Engineer: We have a nanobody against the nitrogen fixation protein NifX from Nostocales, possibly a single domain of it. Both chains are numbered sequentially, without an antibody scheme.

Target: MKVAFTTSDGTHIDTHFGVAKEIDVYEVTKDGFNFVETLTFEGDLEEATHEDKITPKMEAILDCKIVYVKAIGKPVGNKLIKQGITLVRAQEYDKIPDILHVLVQSLNGDAPPLLRKALSEENKELVYAYDEE

Starting design: EVQLVESGGGLVQPGGSLRLSCAASDYSFSIDLMGWYRQAPGKGREFVAAIFNSGSTNYADSVKGRFTISRDNSKNTVYLQMNSLRAEDTAVYYCAAVQWAYGPTLYWGQGTQVTVSS

Modelled complex:
């Protein structure tokens, strides 16, 4: 399965989805994980207020099952969840290699019920954690 | 937020044994996976053992037959029995927990040092 991370340094999930200039993508299997690519984007800091820089970013990760972010706006987050993406807000201490190792082990056991549901057509009710607006 | 407290680390001679404990608290959903990872100086964190809610277990090849993971569901505590310890088992051992309620949220303990000295 593909897993994406909003990161500026390749180690920490340190950026808001809307302003992220880089998204790292990994392939995760029962046997391990492999780096796939870094997706690059023009961030919102370029002040194209009438230019939609969010839609291309969302479209680039639609094949990912899990997306880790530091933060995300509720409208964009809801759109990703509706596309069947499991959206995770990273903990302060999270590092990408540590998450990847744990995800590999999660695939080596009995599949968690919520992971099976998140991959099905019935995952519309999944709610990500969001910071206070 | 889940909080994890490890204990049981120490100094031991090669061939000796230790038992690590990890207690989980402060959670609103069941913990789907608990496990142990270790980190030696200058190396990345490596998988050691995991136990799932089903009771299924998984081990790294380097520890199979020497280490046993178990849990006490009444206490949300996981144990790692480490037998036939070797110098290469020297590391900081971290407890990890995963909740899948709204996607995989990962929690770590602060770690406990295990030193196997010949």
């Amino acid at each position: 399965m593909k897993v994406a991370f909003t990161t500026s340094d390749g180690t920490h999930i340190d950026t808001h989805f809307g302003v992220a200039k880089e998204i790292d993508v990994y392939e995760v299997t029962k046997d391990g994980f492999n780096f796939v690519e870094t997706l690059t984007f023009e961030g919102d800091l370029e002040e194209a207020t009438h230019e939609d820089k969010i839609t291309p970013k969302m479209e680039a990760i639609l094949d990912c099952k899990i997306v880790y972010v530091k933060a995300i706006g509720k409208p964009v987050g809801n759109k990703l969840i509706k596309q069947g993406i499991t959206l995770v807000r990273a903990q302060e201490y999270d590092k990408i290699p540590d998450i990847l190792h744990v995800l590999v082990q999660s695939l080596n056991g009995d599949a968690p019920p919520l992971l099976r549901k998140a991959l099905s057509e019935e995952n519309k009710e999944l709610v990500y954690a969001y910071d206070e607006e | 937020e889940v909080q994890l407290v490890e204990s049981g680390g120490g100094l031991v001679q090669p061939g000796g044994s230790l038992r690590l404990s990890c207690a989980a608290s402060d959670y609103s959903f069941s913990i789907d996976l608990m496990g142990w990872y270790r980190q030696a100086p200058g190396k990345g964190r490596e998988f050691v053992a995991a136990i799932f809610n089903s009771g299924s277990t998984n081990y790294a090849d380097s520890v199979k037959g020497r280490f046993t993971i178990s849990r006490d569901n009444s206490k949300n505590t996981v144990y790692l029995q480490m037998n036939s310890l070797r110098a290469e088992d020297t590391a900081v051992y971290y407890c990890a927990a995963v909740q899948w309620a709204y996607g995989p949220t990962l929690y770590w303990g602060q770690g406990t040092q295990v030193t196997v000295s010949s």

How does it sit?

Analyst: All structures and outcomes here are computed, and none has been tested experimentally. Framework residues Tyr37, Phe47 and Trp108 cover the target's helix around Val102 and Gln105, and Arg45 forms a salt bridge with target Asp98. CDR2 meets the target loop at Gly109 and Asp110, while CDR3 reaches hydrophobic residues on the helix and adjoining strands. This design is our first reference.

Engineer: The first trial is p.Phe52Asn/p.Pro104Leu/p.Tyr107Trp. In CDR2, Phe52 lies against target Gln105, Ser106, Asn108 and Gly109. In CDR3, Pro104 contacts target Ile66, Val88 and Leu103, with a backbone hydrogen bond to Tyr68, and Tyr107 grazes target Tyr93. Is affinity left intact?

Analyst: No, predicted affinity drops sharply, and no reliable pose emerges. Two well-packed rings go at once, but neither can be singled out.

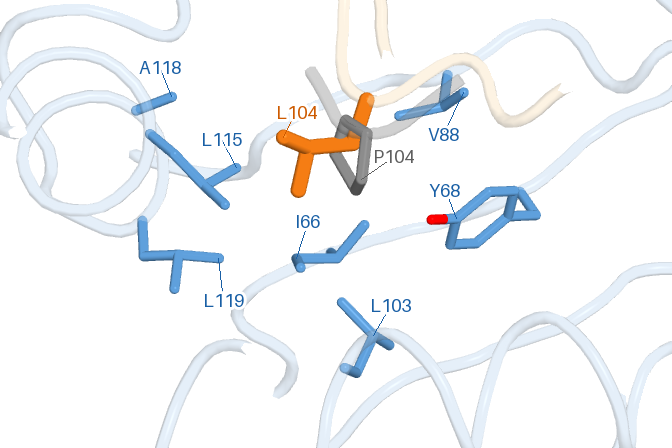
The p.Pro104Leu site near target Ile66, Tyr68, Val88 and Leu103, with the old side chain gray, the new one orange and target residues blue. Here and below, any dashes link polar atoms that lie close in one sampled model; only those that persist from model to model count as bonds in the text.

Engineer: Take p.Phe52Val/p.Ser56Ile/p.Gly103Tyr. Besides Phe52, it replaces CDR2's Ser56, hydrogen-bonded to target Asp110, and CDR3's Gly103, which brushes target Thr86 and Val88. Stronger or weaker?

Analyst: Much weaker in the prediction, with the placement uncertain. Lost aromatic surface, a lost hydroxyl or added bulk could each contribute.

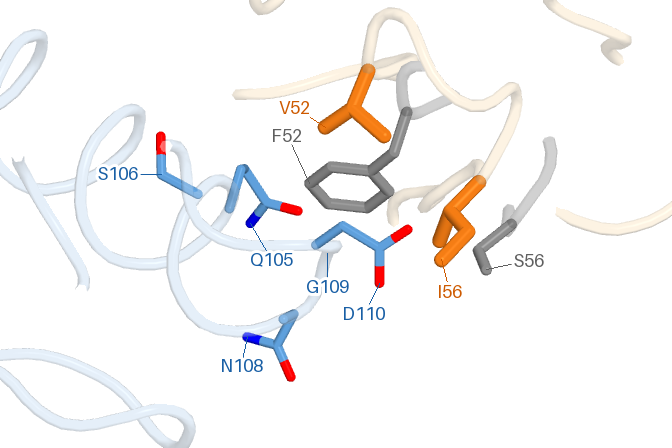
The p.Phe52Val/p.Ser56Ile sites beside target Gln105, Asn108, Gly109 and Asp110.

Engineer: Is binding lost with p.Pro104Gly/p.Thr105Leu/p.Tyr107Phe? All are in CDR3, where Thr105 rests on target Gln91 and Pro104 on its hydrophobic patch.

Analyst: Yes, predicted binding declines steeply, leaving no dependable pose. Glycine may loosen the loop and leave the patch uncovered, though the substitutions aren't separated.

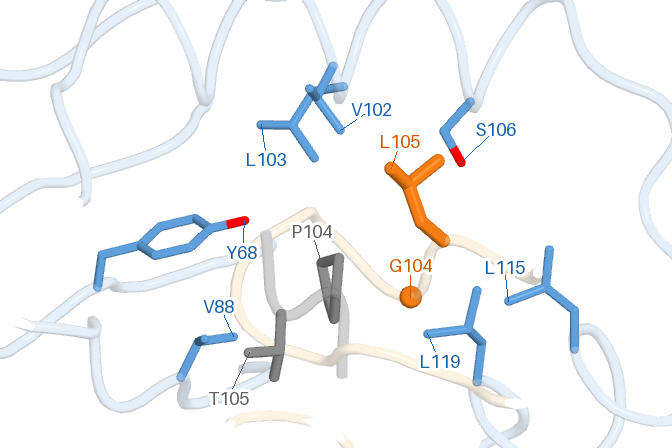
The p.Pro104Gly/p.Thr105Leu sites with target Tyr68, Val88, Val102 and Leu103.

Engineer: In CDR3, Val98 lightly touches target Val102, and Gly103 skims the strand at target Val88. Does p.Val98Arg/p.Gly103Asn leave affinity intact?

Analyst: No, computed affinity falls a long way, and the pose is unresolved. Larger polar side chains may fit poorly against these nonpolar neighbours.

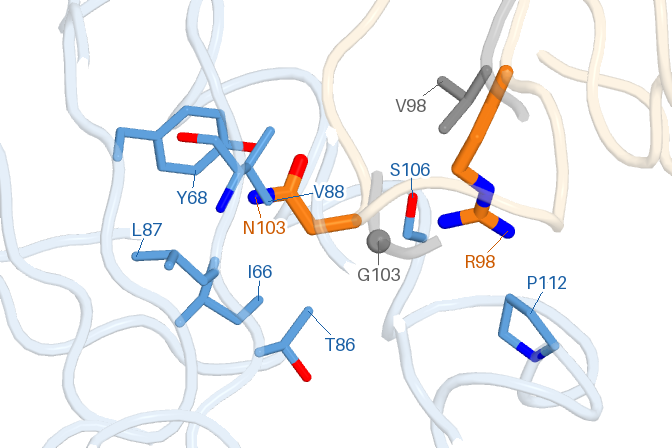
The p.Val98Arg/p.Gly103Asn variant laid onto the earlier pose, with target Ile66, Thr86, Val88 and Ser106.

Engineer: Would p.Tyr107Phe alone, at that glancing contact with target Tyr93, make a stronger or weaker binder?

Analyst: Neither; predicted binding is comparable, so the reference stays. Phenylalanine grazes target Tyr93 too, suggesting the hydroxyl matters little. Elsewhere, binder Asp32 and Val98 settle against target Pro112 and Val102, respectively.

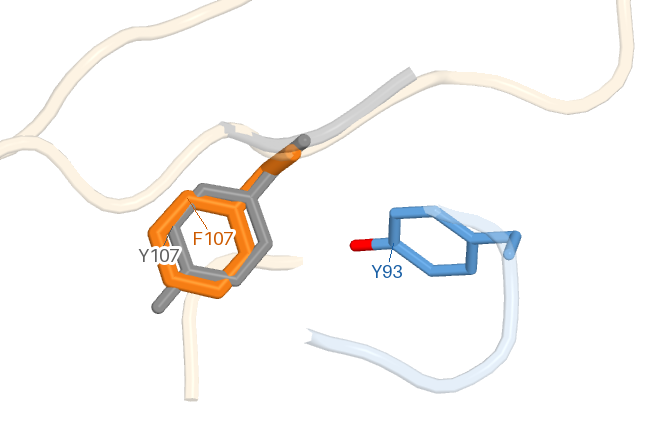
The p.Tyr107Phe site next to target Tyr93.

Engineer: CDR3's Leu106 contacts target Ile99 and Val102, and its backbone bonds to target Tyr93. Is binding lost with p.Leu106Ile?

Analyst: No, the prediction shows a gain, and this becomes the reference. Isoleucine keeps both hydrophobic contacts, though the backbone bond isn't seen here. Binder Asp32 picks up target Pro112, and Leu33 picks up target Gln105. The branching of isoleucine may seat the loop better.

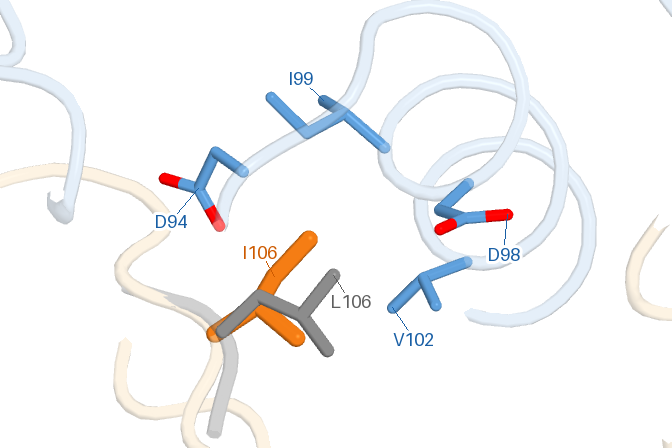
The p.Leu106Ile site among target Asp94, Asp98, Ile99 and Val102.

Engineer: Does p.Phe52Leu leave affinity intact? The ring spans target Gln105, Ser106, Asn108 and Gly109.

Analyst: No, predicted affinity drops heavily, with no trustworthy pose. As a lone substitution, it suggests hydrophobicity isn't enough here. The end of the helix probably needs a broad, flat ring.

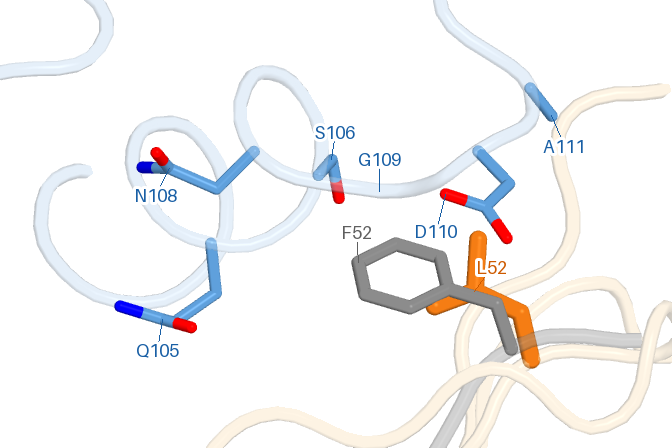
The p.Phe52Leu site beside target Gln105, Ser106, Asn108 and Gly109.

Engineer: Next is p.Leu33Phe/p.Tyr102Trp. CDR1's Leu33 lies on target Gln105 and Ser106, while CDR3's Tyr102 now just brushes target Leu87. Stronger or weaker?

Analyst: Weaker, as modelled. Phe33 adds target Val102 and Trp102 reaches target Val127, but binder Phe52 loses target Ser106 and Asn108. The extra bulk may displace more useful packing than it supplies.

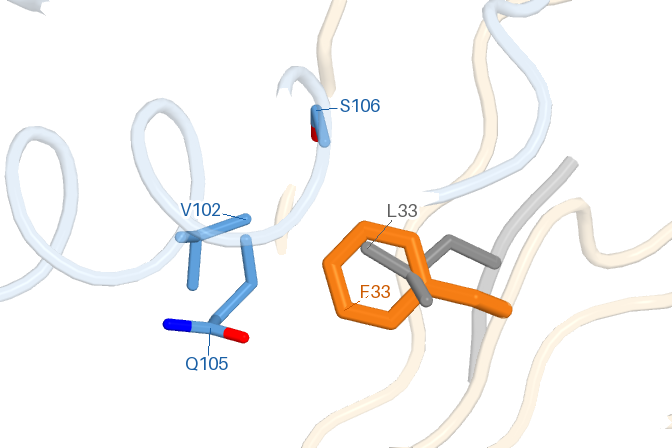
The p.Leu33Phe site with target Val102, Gln105 and Ser106.

Engineer: Is binding lost with p.Phe29Val/p.Leu33Gln/p.Tyr102Lys? It changes those same two residues, plus CDR1's Phe29, which has no lasting target contact.

Analyst: No, predicted binding improves, and all three carry forward. Gln33 hydrogen-bonds to target Ser106 and the backbone of Val102. Val29 stays clear, and Lys102 only grazes target Val88. Binder Ser54 gains a backbone bond to target Asp110, although Phe52 loses target Ser106. An amide plausibly suits this partly polar stretch of helix, but its share isn't isolated.

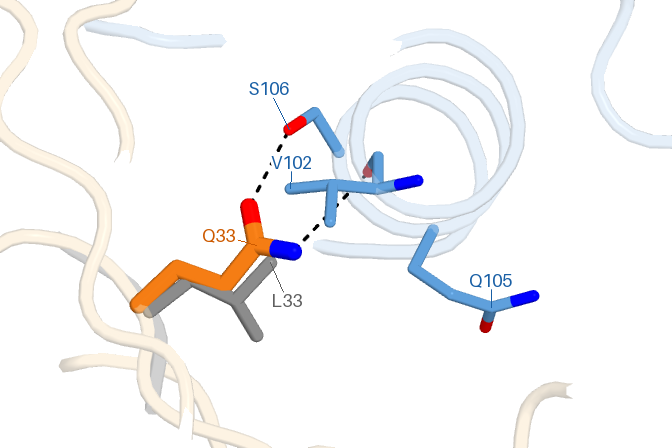
The p.Leu33Gln site facing target Val102, Gln105 and Ser106.

Engineer: Consider p.Phe52Met/p.Ser54Arg/p.Pro104Trp. CDR2's Ser54 holds target Asp110 through side chain and backbone, Phe52 covers target Gln105, Asn108 and Gly109, and Pro104 sits on its patch. Is affinity intact?

Analyst: No, it's predicted to fall greatly, and no clear pose forms. Arginine could pair with aspartate in principle, but three fitted contacts are disturbed together, so the cause is unresolved.

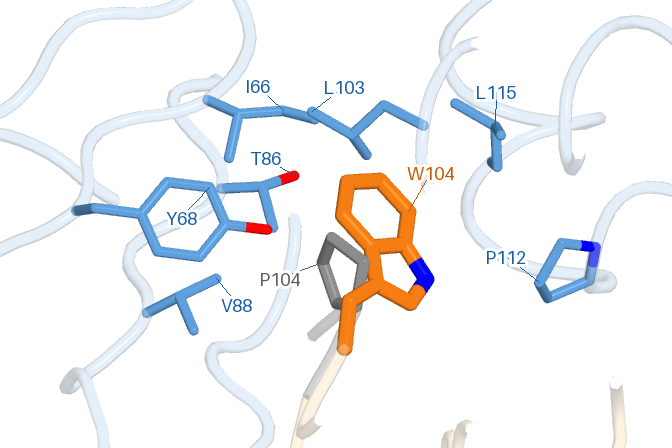
The p.Pro104Trp site among target Ile66, Tyr68, Val88 and Leu103.

Engineer: And p.Asn53Arg/p.Trp100Met/p.Pro104Trp? CDR2's Asn53 skims target Asp110, CDR3's Trp100 rests on target Pro112 and Leu115, and Pro104 is as before. Stronger or weaker?

Analyst: Far weaker by prediction, again without a credible pose. Reshaping two hydrophobic CDR3 contacts may spoil the fit, though Arg53 could contribute.

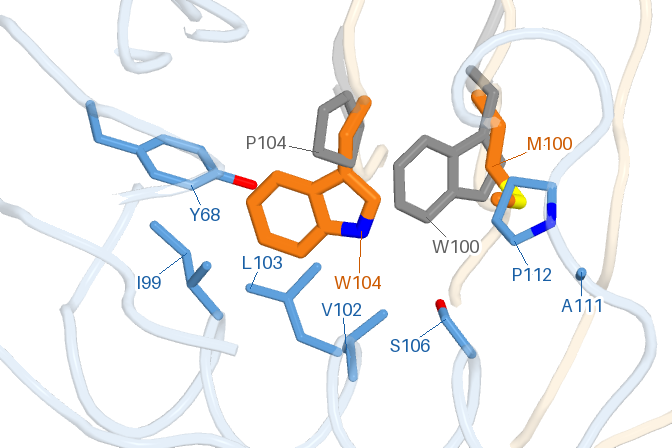
The p.Trp100Met/p.Pro104Trp sites laid onto the earlier pose, with target Tyr68, Leu103, Ser106 and Pro112.

Engineer: Is binding lost with p.Val98Phe, where the valine only just reaches target Val102?

Analyst: Yes, predicted binding declines severely. The ring contacts target Val102, Leu103 and Ser106, but binder Gln33 loses both hydrogen bonds. A large residue here seems to crowd out its neighbour, which would also fit the arginine result.

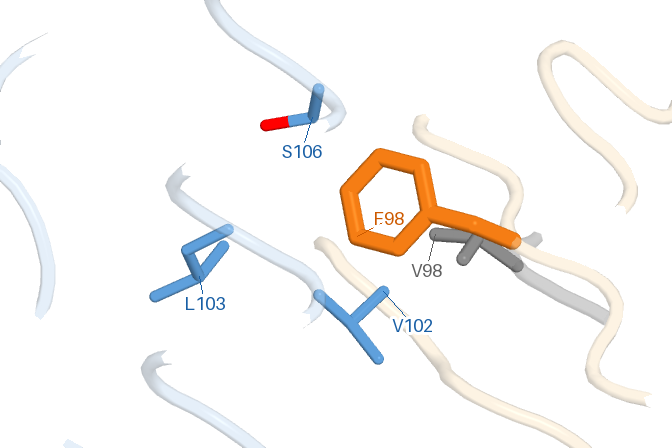
The p.Val98Phe site against target Val102, Leu103 and Ser106.

Engineer: Does p.Pro104Leu alone leave affinity intact? The proline has target Ile66, Val88 and Leu103, plus the backbone bond to Tyr68.

Analyst: No, modelled affinity drops substantially. Leucine makes only glancing contacts, the Tyr68 bond disappears, and binder Gln33 loses its bond to target Val102. Proline's compact ring probably both fits the patch and sets the backbone, which glycine and tryptophan wouldn't reproduce either.

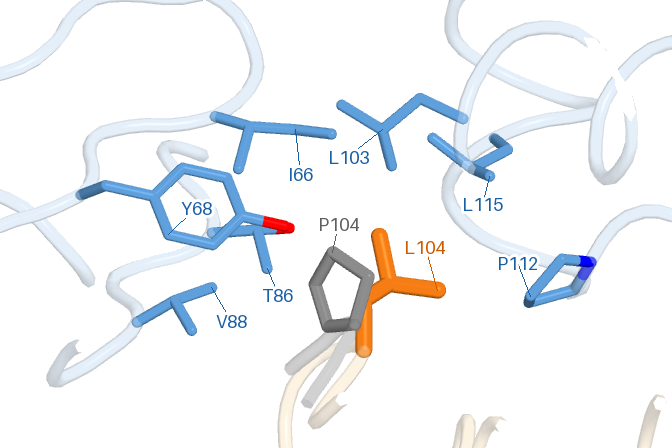
The p.Pro104Leu site near target Ile66, Tyr68, Val88 and Leu103.

Engineer: In this reference, Ser56 only brushes target Asp110, and CDR3's Gln99 has no steady contact. Would p.Ser56Lys/p.Gln99Ser be stronger or weaker?

Analyst: Much stronger in the prediction, making it the reference. Lys56 hydrogen-bonds to the backbone of target Asn108, while Ser99 stays off the target. Binder Asn53 gains a backbone bond to target Asp110, and Asp32 and Val98 gain packing, though Tyr37 and Arg45 lose target His101. Lysine's reach may secure the loop, or serine may help indirectly.

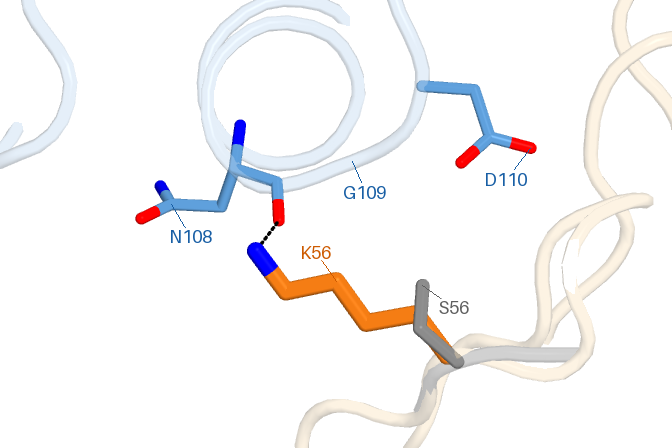
The p.Ser56Lys site beside target Asn108, Gly109 and Asp110.

Engineer: Is binding lost with p.Phe52Leu in this background? The ring still covers target Gln105, Asn108 and Gly109.

Analyst: Yes, computed binding declines sharply. Leucine keeps only target Gly109, and binder Asn53 and Ser54 lose their backbone bonds to target Asp110. The ring apparently positions the rest of CDR2.

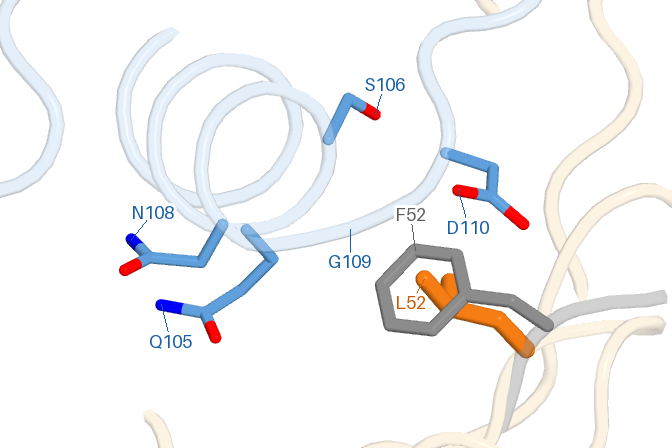
The p.Phe52Leu site with target Gln105, Asn108, Gly109 and Asp110.

Engineer: Gly103 lies just within reach of target Thr86, Val88 and Leu114. Does p.Gly103Ser leave affinity intact?

Analyst: No, predicted affinity drops. Serine contacts target Val88, but binder Pro104 loses target Ile66, and both Trp100's hydrogen bond and Gln33's packing at target Ser106 go. Even a small side chain seems to shift CDR3.

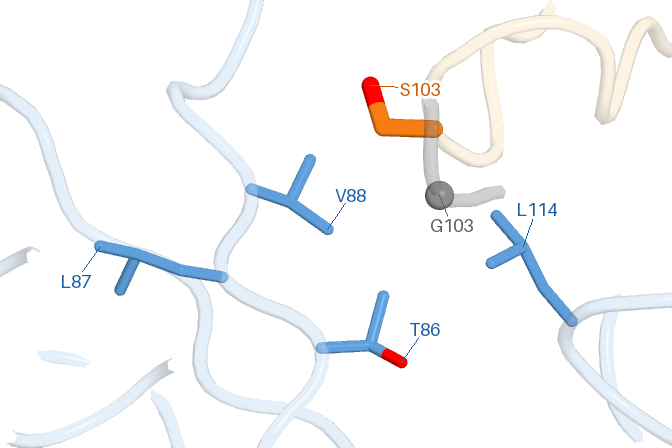
The p.Gly103Ser site beside target Thr86, Leu87, Val88 and Leu114.

Engineer: Now p.Phe52Met/p.Asn58Gln/p.Thr105Leu. Alongside Phe52's packing, CDR2's Asn58 bonds to the backbone of target Asn108, and Thr105 rests on target Gln91. Stronger or weaker?

Analyst: Far weaker, as predicted. Gln58 bonds to the backbones of target Gln105 and Asn108, and Leu105 keeps target Gln91. Met52, however, touches only target Gly109 and Asp110, while binder Asn53 and Trp100 lose hydrogen bonds. Given the leucine results, the missing ring is the likeliest cause, though it isn't isolated.

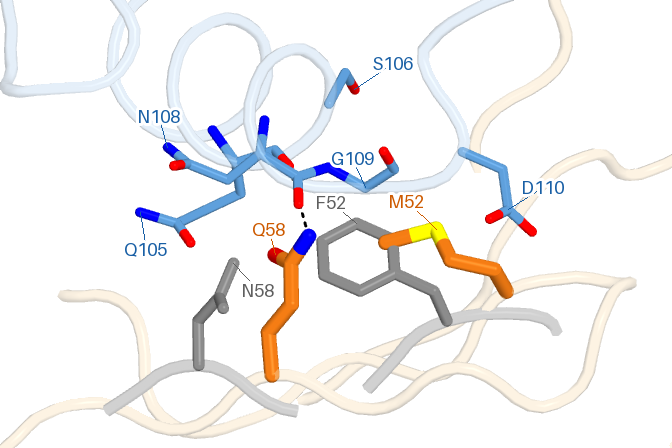
The p.Phe52Met/p.Asn58Gln sites with target Gln105, Asn108, Gly109 and Asp110.

Engineer: Is binding lost with p.Gly103Asp, at that light contact with target Thr86, Val88 and Leu114?

Analyst: Yes, predicted binding declines greatly. Aspartate only grazes target Leu87 and Leu114, while binder Pro104 loses target Ile66, Leu103 and the Tyr68 bond. Any side chain may distort this turn, and a charge beside nonpolar residues probably adds to the cost.

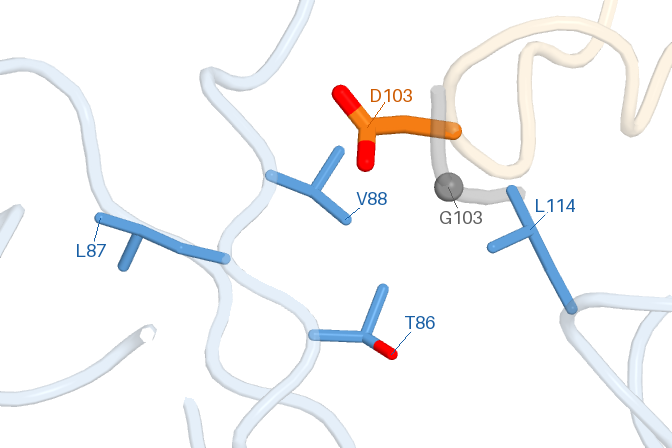
The p.Gly103Asp site near target Thr86, Leu87, Val88 and Leu114.

Engineer: Which design comes out best?

Analyst: The one carrying p.Phe29Val/p.Leu33Gln/p.Ser56Lys/p.Gln99Ser/p.Tyr102Lys/p.Leu106Ile. Its predicted binding is far better than the start's, and its interface is confidently modelled.

Final design: EVQLVESGGGLVQPGGSLRLSCAASDYSVSIDQMGWYRQAPGKGREFVAAIFNSGKTNYADSVKGRFTISRDNSKNTVYLQMNSLRAEDTAVYYCAAVSWAKGPTIYWGQGTQVTVSS

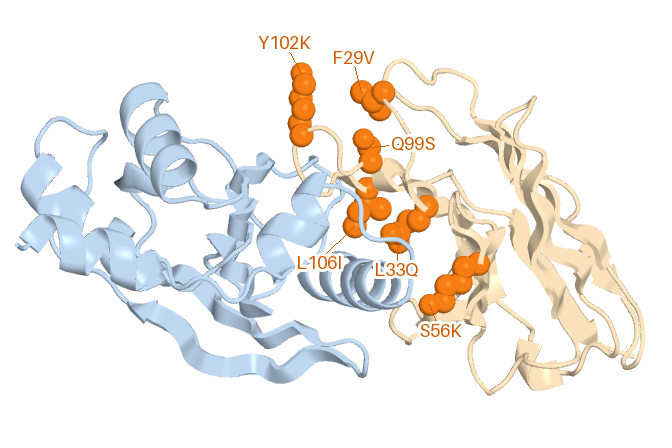
The whole final complex, with the target pale blue, the binder pale orange and side chains that differ from the start as orange spheres.

Engineer: So what does this target want from a binder?

Analyst: The predictions favor hydrophobic cover bordered by hydrogen bonds. In CDR3, that means Pro104 on target Ile66, Val88 and Leu103, glycine just before it, and Ile106 on target Ile99 and Val102. Trp100 spans target Leu103, Pro112, Leu114 and Leu115, though it is never varied alone. In CDR2, they favor aromatic Phe52 at the helix end, with Asn53 and Ser54 bonding to target Asp110, and Lys56 and Asn58 to the backbone of target Asn108. Polar Gln33 meets target Ser106, though it and Lys56 each arrive with other substitutions. The unvaried framework supplies aromatic cover and Arg45's salt bridge to target Asp98.

The predictions disfavor losing the ring at binder position 52, replacing Pro104, adding a side chain at Gly103 or enlarging Val98. A new contact tends not to pay when it displaces those around it.